# Side-chain swaps in a nanobody against a Uma2 family endonuclease

The target was a Uma2 family endonuclease from Cyanobacteriota.

Target sequence: MRAARLRRSPRYFGELVPDLVVEIKSQSDRIKPIVKKINKFIQLGAQVGILIDPDEETVTVYRPEGELIVLENEDILTIPELFPGWELPIYELWPPIFTEAETQA

Starting nanobody, numbered sequentially: DVQLVESGGGLVHPGGSLRLSCAASGRTFSIYAMGWFRQAPGKDREFVAAISLETGSTYYADSVQGRFTISRDNDKNSVYLQMNSLKPEDTAVYYCAALVGAFLSRRPRRYNYWGRGTQVTVSS

Structure prediction before any mutation:
């Protein structure tokens, strides 16, 4: 897997935009500011934005074009634009719980 | 538009083998993953196997792991399901499915295109 570096030339010195933006929503965060931040980076040239929501156990994928994709535990995240061949089953993102097993279905 | 055509179904004795084929045509450049699902009478459609057309990575339902092998031939826009050690509980209509988004899934509702299905019957 390659390091995530911006390969596209910046238009000028003071403006570097990452290819990938990842945000993790904490319990105390409000979702709207996070989504606005991700969409801003996409608008500025990021190729992929990822919102990880541990409370909902979802991963939302933002791209410059195309529909918003909300991935759940039976889905597998891929980012072929940046990491060809890399795959992440969504259920692997959440911390293991050994006291109750009600979430494995 | 994408069209999927399954073939290779049939009747086989327990312990036997079958090889299913699925040929994709149309706008196949948009397909990221293909999979096989099956539906037995009176039951819901269930996941069997999926393969990434990008990476070749494969995923299987627990019930078929070690007995079934999914493979691809990108030059022919086709995927295959080699089914070995067949059991009566494998009896179902097998459907080929294609997923357009850049992800994979074990959920049938994620798949955008479906074939008409091919019957597999495992019986004495």
């Amino acid at each position: 897997m390659r390091a995530a570096r911006l390969r596209r030339s910046p238009r000028y010195f003071g403006e570097l935009v990452p290819d990938l933006v990842v945000e993790i929503k904490s319990q105390s965060d409000r979702i709207k500011p996070i989504v606005k931040k991700i969409n801003k980076f996409i608008q500025l040239g990021a190729q992929v934005g990822i919102l990880i929501d541990p409370d909902e156990e979802t991963v939302t994928v933002y791209r410059p074009e195309g529909e918003l994709i909300v991935l759940e535990n039976e889905d597998i995240l891929t980012i072929p634009e940046l990491f060809p061949g890399w795959e992440l089953p969504i259920y692997e993102l959440w911390p293991p719980i050994f006291t109750e097993a009600e979430t494995q279905a | 538009d994408v069209q999927l055509v399954e073939s290779g179904g049939g009747l086989v004795h327990p312990g036997g083998s079958l090889r299913l084929s699925c040929a994709a045509s149309g706008r196949t450049f948009s397909i990221y993953a293909m999979g096989w699902f099956r539906q037995a009478p009176g039951k819901d459609r269930e996941f069997v196997a999926a393969i990434s057309l990008e990476t070749g990575s494969t995923y299987y339902a627990d019930s078929v792991q070690g007995r079934f092998t999914i493979s691809r031939d990108n030059d022919k826009n086709s995927v295959y399901l080699q089914m070995n050690s067949l059991k009566p509980e494998d009896t179902a209509v097998y459907y080929c499915a294609a997923l357009v988004g850049a992800f994979l899934s074990r959920r049938p509702r994620r798949y955008n295109y479906w074939g008409r299905g091919t019957q597999v019957t495992v019986s004495s």

All structures and binding effects described here were predicted by computation, not measured.

## 1. Position 103

The first variant swapped binder Phe103 to Asp. This CDR3 ring had rested against target Ile69, Leu71 and Asp75. Relative to the starting design, the swap greatly weakened the predicted association. No reliable complex emerged, probably because a carboxylate suited neither the hydrophobic strand residues nor the nearby acid.

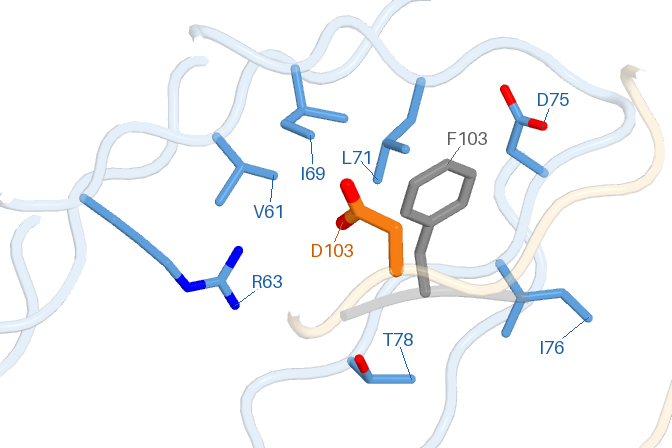
Binder Phe103 to Asp near target Ile69, Leu71 and Asp75, with the old side chain gray, the new one orange and target residues blue. Throughout, dashed lines are the polar contacts of just the one model drawn; the discussion ignores those that don't recur across predictions.

## 2. Positions 54, 103 and 104

The binder's swaps were Glu54 to Ile, Phe103 to Val and Leu104 to Asn. Glu54 had no steady partner, Phe103 covered the hydrophobic patch, and Leu104 met target Ile76 through both side-chain packing and backbone hydrogen bonding. Upon these swaps, the complex was predicted to form far less readily. Its geometry was uncertain, and lost nonpolar surface in CDR3 was a plausible cause.

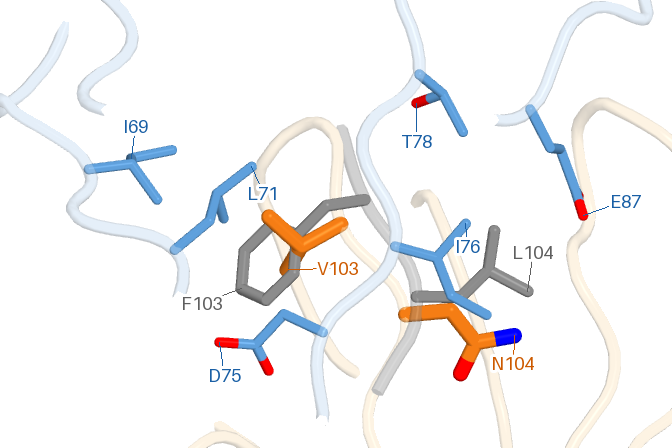
Binder Phe103 to Val and Leu104 to Asn near target Ile69, Leu71 and Ile76.

## 3. Positions 57, 59 and 106

This variant changed binder Ser57 to Ala, Tyr59 to Gln and Arg106 to His. Ser57 and Tyr59 had hydrogen-bonded to target Glu87, Tyr59 also lay against Ile76, and Arg106 paired backbones with Glu74. Taken together, the swaps appeared to disfavor predicted binding strongly. The model found no dependable arrangement, perhaps because both CDR2 hydroxyls serving Glu87 were gone.

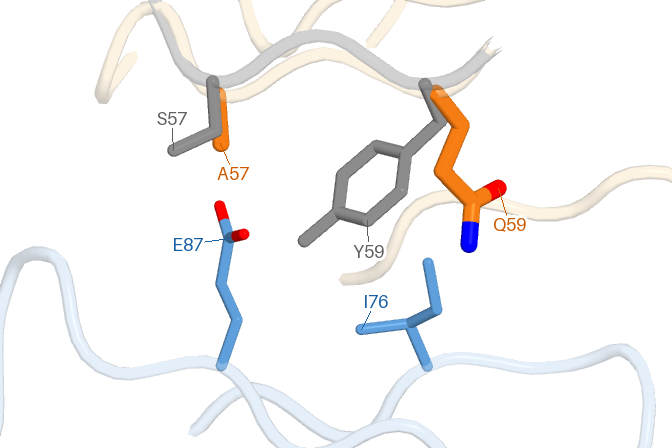
Binder Tyr59 to Gln and Ser57 to Ala, overlaid on the earlier complex near target Ile76 and Glu87.

## 4. Positions 102, 103 and 106

The binder received Ala102 to Trp, Phe103 to Leu and Arg106 to Tyr. Ala102 and Arg106 had made backbone hydrogen bonds to target Thr78 and Glu74, respectively, while Phe103 covered Ile69 and Leu71. In summary, the combination was a predicted setback.

Both backbone bonds survived. Trp102 reached target Arg63, Pro80 and Glu81, and Tyr106 lay against Glu74, Ile76 and Tyr91. Leu103, however, only grazed the target, which may have outweighed the added packing.

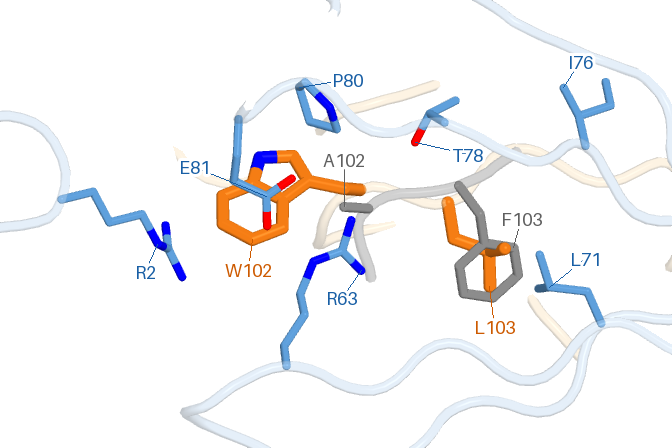
Binder Ala102 to Trp and Phe103 to Leu near target Arg63, Leu71, Thr78 and Pro80.

## 5. Position 106

Binder Arg106, whose steady contact was backbone pairing with target Glu74, became Thr. Relative to the starting design, this strengthened the predicted association, and the variant became the incumbent.

Thr106 kept the pairing and added a hydrogen bond to the target's Glu74 backbone. Binder Ser105 and Arg107 also gained bonds to Glu74, and Ser57 to Gly85, although Tyr59 lost its bond to Glu87. Closer engagement around Glu74 probably explained the gain.

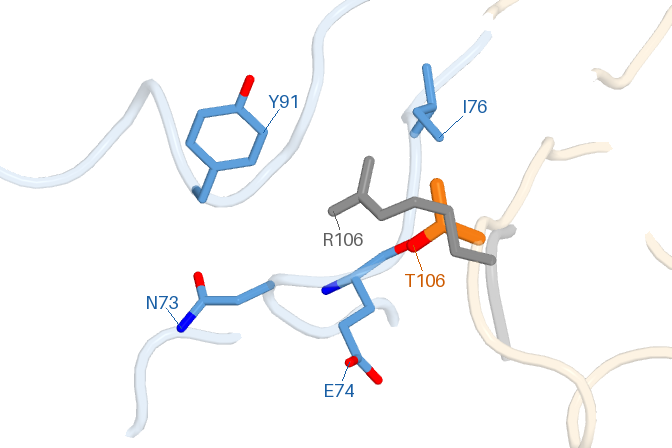
Binder Arg106 to Thr near target Glu74, Ile76 and Tyr91.

## 6. Positions 102 and 104

The binder's swaps were Ala102 to Asp and Leu104 to Ile, at residues whose backbones had bonded to target Thr78 and Ile76, respectively. Upon this pair of swaps, the modelled complex formed much less readily. No trustworthy structure resulted, and the new charge seemed a likelier cause than the exchange of isomers.

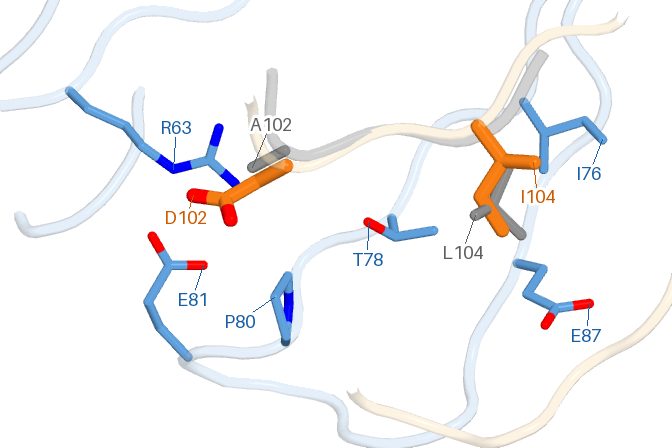
Binder Leu104 to Ile and Ala102 to Asp near target Ile76, Thr78 and Pro80.

## 7. Positions 32, 58 and 59

This variant changed binder Tyr32 to Phe, Thr58 to Val and Tyr59 to Glu. Tyr32 had bonded to target Thr78 and touched Pro80, Thr58 brushed Glu87, and Tyr59 now rested on Ile76 and Pro89. As a set, the swaps appeared to disfavor computed binding sharply. The nanobody could not be placed reliably, possibly because Glu59 traded a ring for a negative charge near target Glu87.

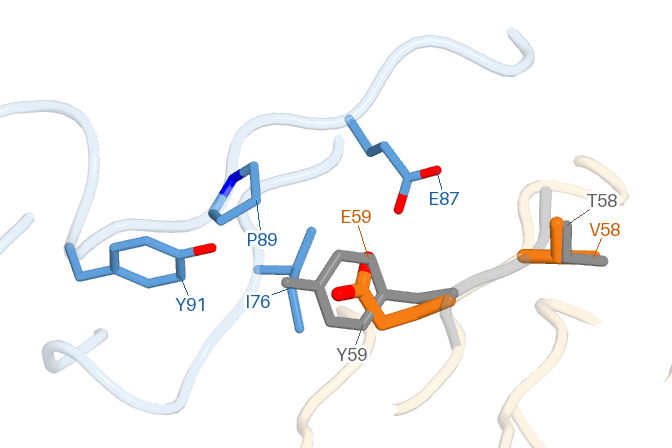
Binder Tyr59 to Glu and Thr58 to Val, overlaid on the earlier complex near target Ile76, Glu87 and Pro89.

## 8. Position 102

Binder Ala102, backbone-bonded to target Thr78, was swapped to Asp alone. The result was a large predicted setback, with no credible complex, so this swap could by itself account for variant 6. Since Trp had preserved the backbone bond here, charge was a likelier problem than bulk.

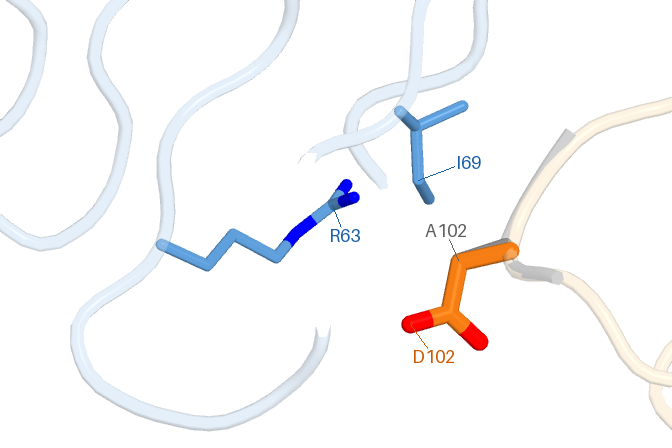
Binder Ala102 to Asp near target Arg63 and Ile69.

## 9. Positions 59, 104 and 105

The binder received Tyr59 to Asn, Leu104 to Ile and Ser105 to His. Tyr59 and Leu104 had both leaned on target Ile76, while Ser105 bonded to Asp75 and the Glu74 backbone. Relative to the incumbent, the swaps greatly weakened the predicted association. The binding geometry was unresolved; losing the Tyr59 ring or crowding the serine's site may have been responsible.

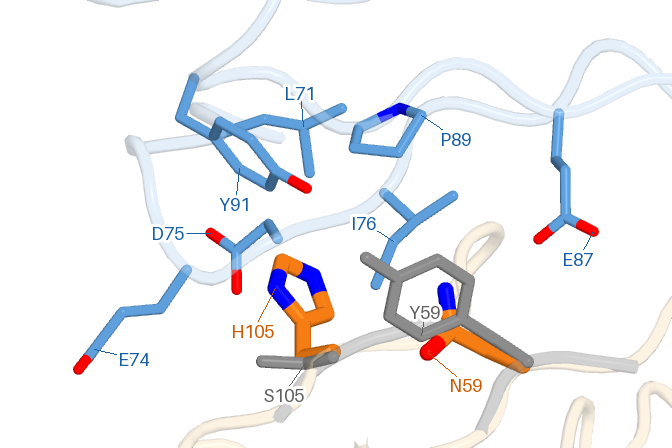
Binder Tyr59 to Asn and Ser105 to His, overlaid on the earlier complex near target Glu74, Asp75 and Ile76.

## 10. Positions 103, 107 and 110

The binder's swaps were Phe103 to Val, Arg107 to Trp and Arg110 to Tyr. Phe103 had covered the hydrophobic patch, Arg107 formed salt bridges with target Glu72 and Glu74, and Arg110 held Asp75 and the Val70 backbone. Upon these swaps, the complex was expected to form far less readily. No convincing model remained, plausibly because the ring and the charges facing this acidic loop vanished together.

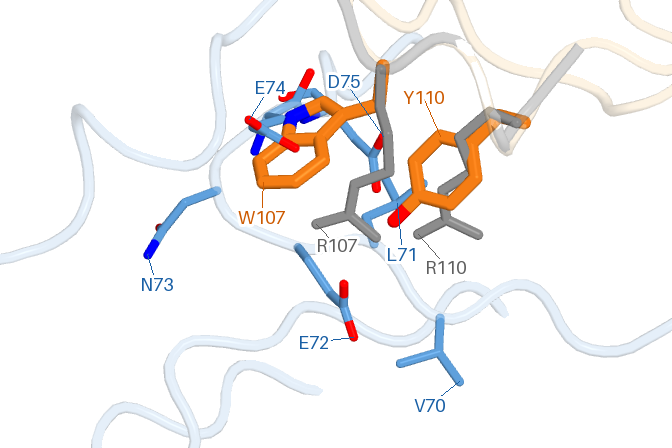
Binder Arg110 to Tyr and Arg107 to Trp, overlaid on the earlier complex near target Glu72, Glu74 and Asp75.

## 11. Positions 55, 59 and 103

This variant changed binder Thr55 to Asn, Tyr59 to Trp and Phe103 to Asn. Thr55 had touched target Pro80 and Pro84, Tyr59 touched Ile76 and Pro89, and Phe103 lay on Ile69 and Leu71. Together, the swaps appeared strongly unfavorable to predicted binding. The arrangement was again uncertain. A small amide probably covered the hydrophobic patch poorly, though its effect was not isolated.

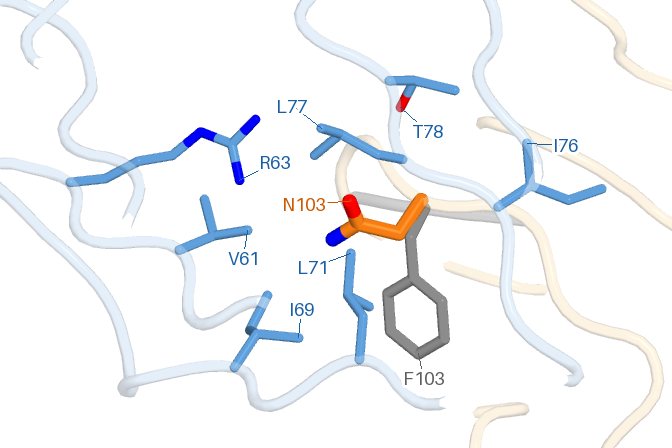
Binder Phe103 to Asn near target Ile69, Leu71 and Ile76.

## 12. Positions 32, 52 and 104

The binder received Tyr32 to Phe, Ser52 to Arg and Leu104 to Ile. Tyr32 had contacted target Thr78 and Pro80, Ser52 lacked a steady partner, and Leu104 held Ile76. The outcome was a large predicted improvement, and all three swaps joined Thr106 in the new incumbent.

Arg52 lay along target Thr78, bonded to the Pro84 backbone and formed a salt bridge with Glu87. Phe32 rested on Thr78, Ile104 preserved the contacts with Ile76, and binder Tyr59 regained its bond to Glu87. Arginine's reach and charge offered a likely explanation, but no variant tested it alone.

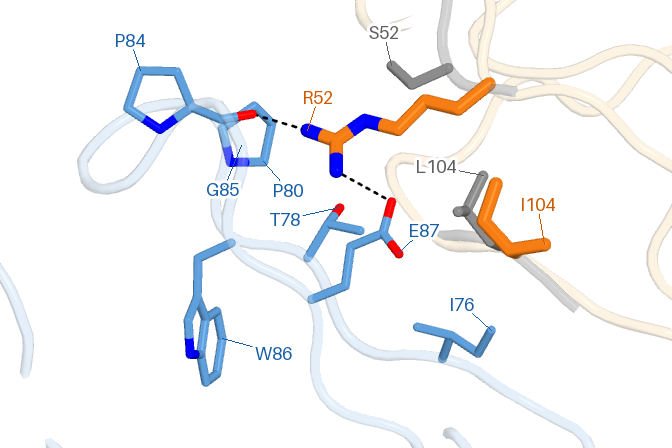
Binder Leu104 to Ile and Ser52 to Arg near target Ile76, Thr78, Pro84 and Glu87.

## 13. Position 103

Binder Phe103, still against target Ile69, Leu71 and Asp75, was swapped to Leu. Relative to the incumbent, this greatly weakened the predicted association. No dependable complex was found, suggesting that hydrophobicity alone was insufficient and that the ring's breadth or flatness mattered.

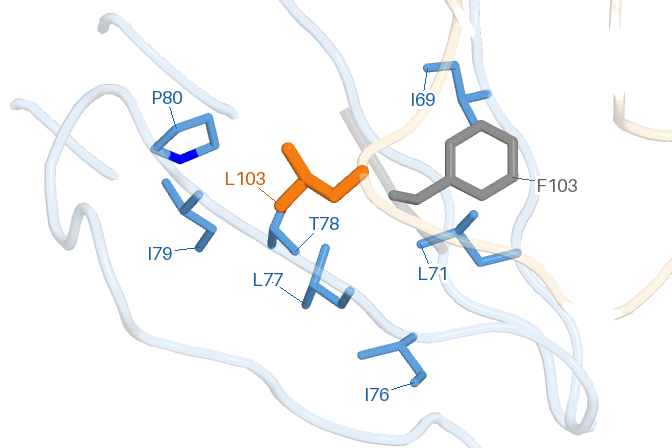
Binder Phe103 to Leu, overlaid on the earlier complex near target Ile69, Leu71 and Ile76.

## 14. Position 110

Binder Arg110, which had bonded to the target's Val70 backbone and formed a salt bridge with Asp75, became Asn. Upon this swap, the modelled complex formed less readily. Asn110 scarcely reached Asp75, and binder Thr106 exchanged its backbone pairing with Glu74 for another hydrogen bond to that residue. The short, neutral amide probably could not anchor the loop as arginine had.

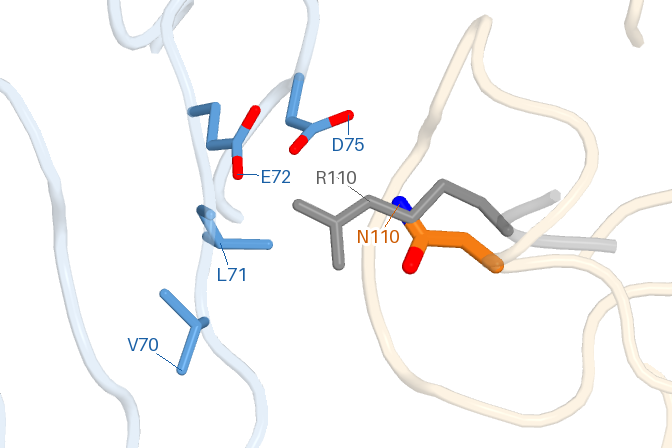
Binder Arg110 to Asn near target Val70 and Asp75.

## 15. Positions 106 and 107

The binder's swaps were Thr106 to Phe and Arg107 to Ala. Thr106 had paired backbones with target Glu74, while Arg107 touched Glu74 and formed a salt bridge with Glu72. Taken as a pair, the swaps appeared to favor predicted binding, and both entered the incumbent.

Phe106 kept the pairing and spread over target Glu74, Ile76 and Tyr91, as Tyr had in variant 4. Ala107 still touched Glu74, and binder Arg109 took over the bridge to Glu72. The variant probably profited from added packing while retaining its charge pairing.

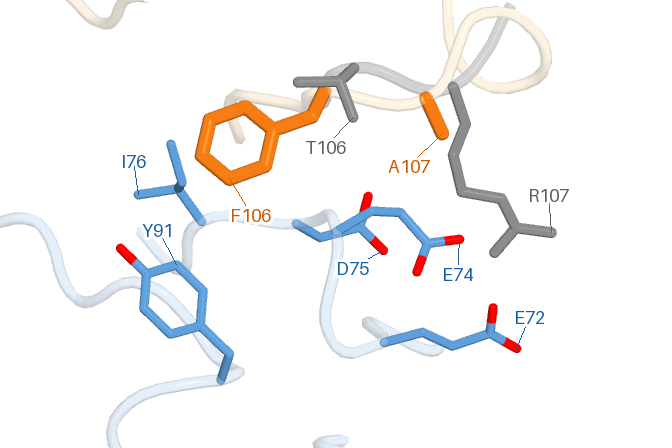
Binder Thr106 to Phe and Arg107 to Ala near target Glu72, Glu74, Ile76 and Tyr91.

## 16. Positions 52, 57 and 109

This variant changed binder Arg52 to Tyr, Ser57 to Tyr and Arg109 to Lys. Arg52 had held target Glu87 and the Pro84 and Trp86 backbones, Ser57 bonded to Glu87, and Arg109 bridged Glu72 and Glu74. Overall, the swaps were a large predicted setback.

Tyr52 contacted target Thr78 and Pro80, Tyr57 touched Gly85, and Lys109 only skimmed Glu72. Binder Tyr59 also lost its bond to Glu87. The new rings apparently could not compensate for the dismantled polar network.

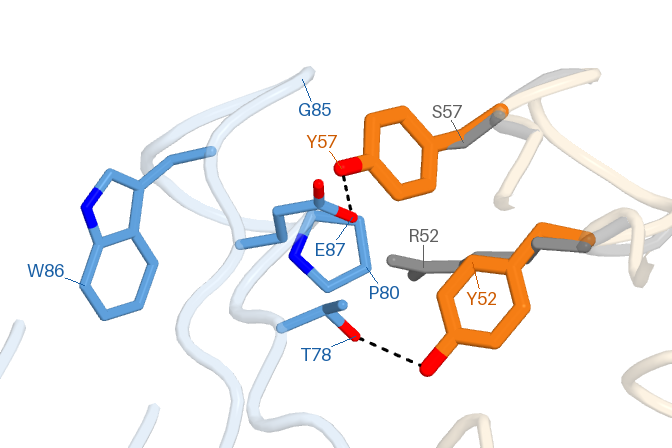
Binder Arg52 to Tyr and Ser57 to Tyr near target Thr78, Pro80, Gly85 and Glu87, with the old binder overlaid on the new complex.

## The resulting design

Variant 15 was the best overall, predicted to bind far better than the start through a confidently modelled interface. It carried Tyr32 to Phe, Ser52 to Arg, Leu104 to Ile, Arg106 to Phe and Arg107 to Ala.

Final sequence: DVQLVESGGGLVHPGGSLRLSCAASGRTFSIFAMGWFRQAPGKDREFVAAIRLETGSTYYADSVQGRFTISRDNDKNSVYLQMNSLKPEDTAVYYCAALVGAFISFAPRRYNYWGRGTQVTVSS

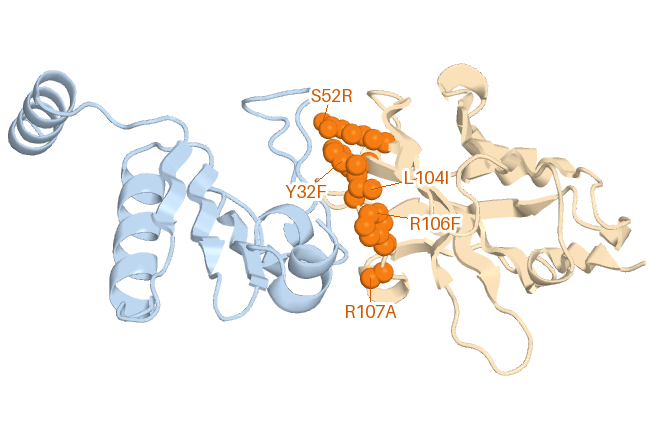
The final complex, with the target pale blue, the binder pale orange and side chains differing from the start as orange spheres.

## What the target wanted

The predictions favored a CDR3 whose backbone at 102, 104 and 106 bonded to target Thr78, Ile76 and Glu74. On that frame they favored Phe103 over target Ile69 and Leu71, a branched hydrophobe at 104, and, alongside Ala107, an aromatic ring at 106 reaching target Tyr91.

The target's acids were best met by cations and hydroxyls: binder Arg52, Ser57 and Tyr59 around Glu87, Ser105 and Arg110 at Asp75, and Arg109 at Glu72 and Glu74. Single swaps argued against Asp at 102 or 103, Leu at 103 and Asn at 110. Combined swaps suggested, less firmly, avoiding changes that stripped target Glu87 of its partners.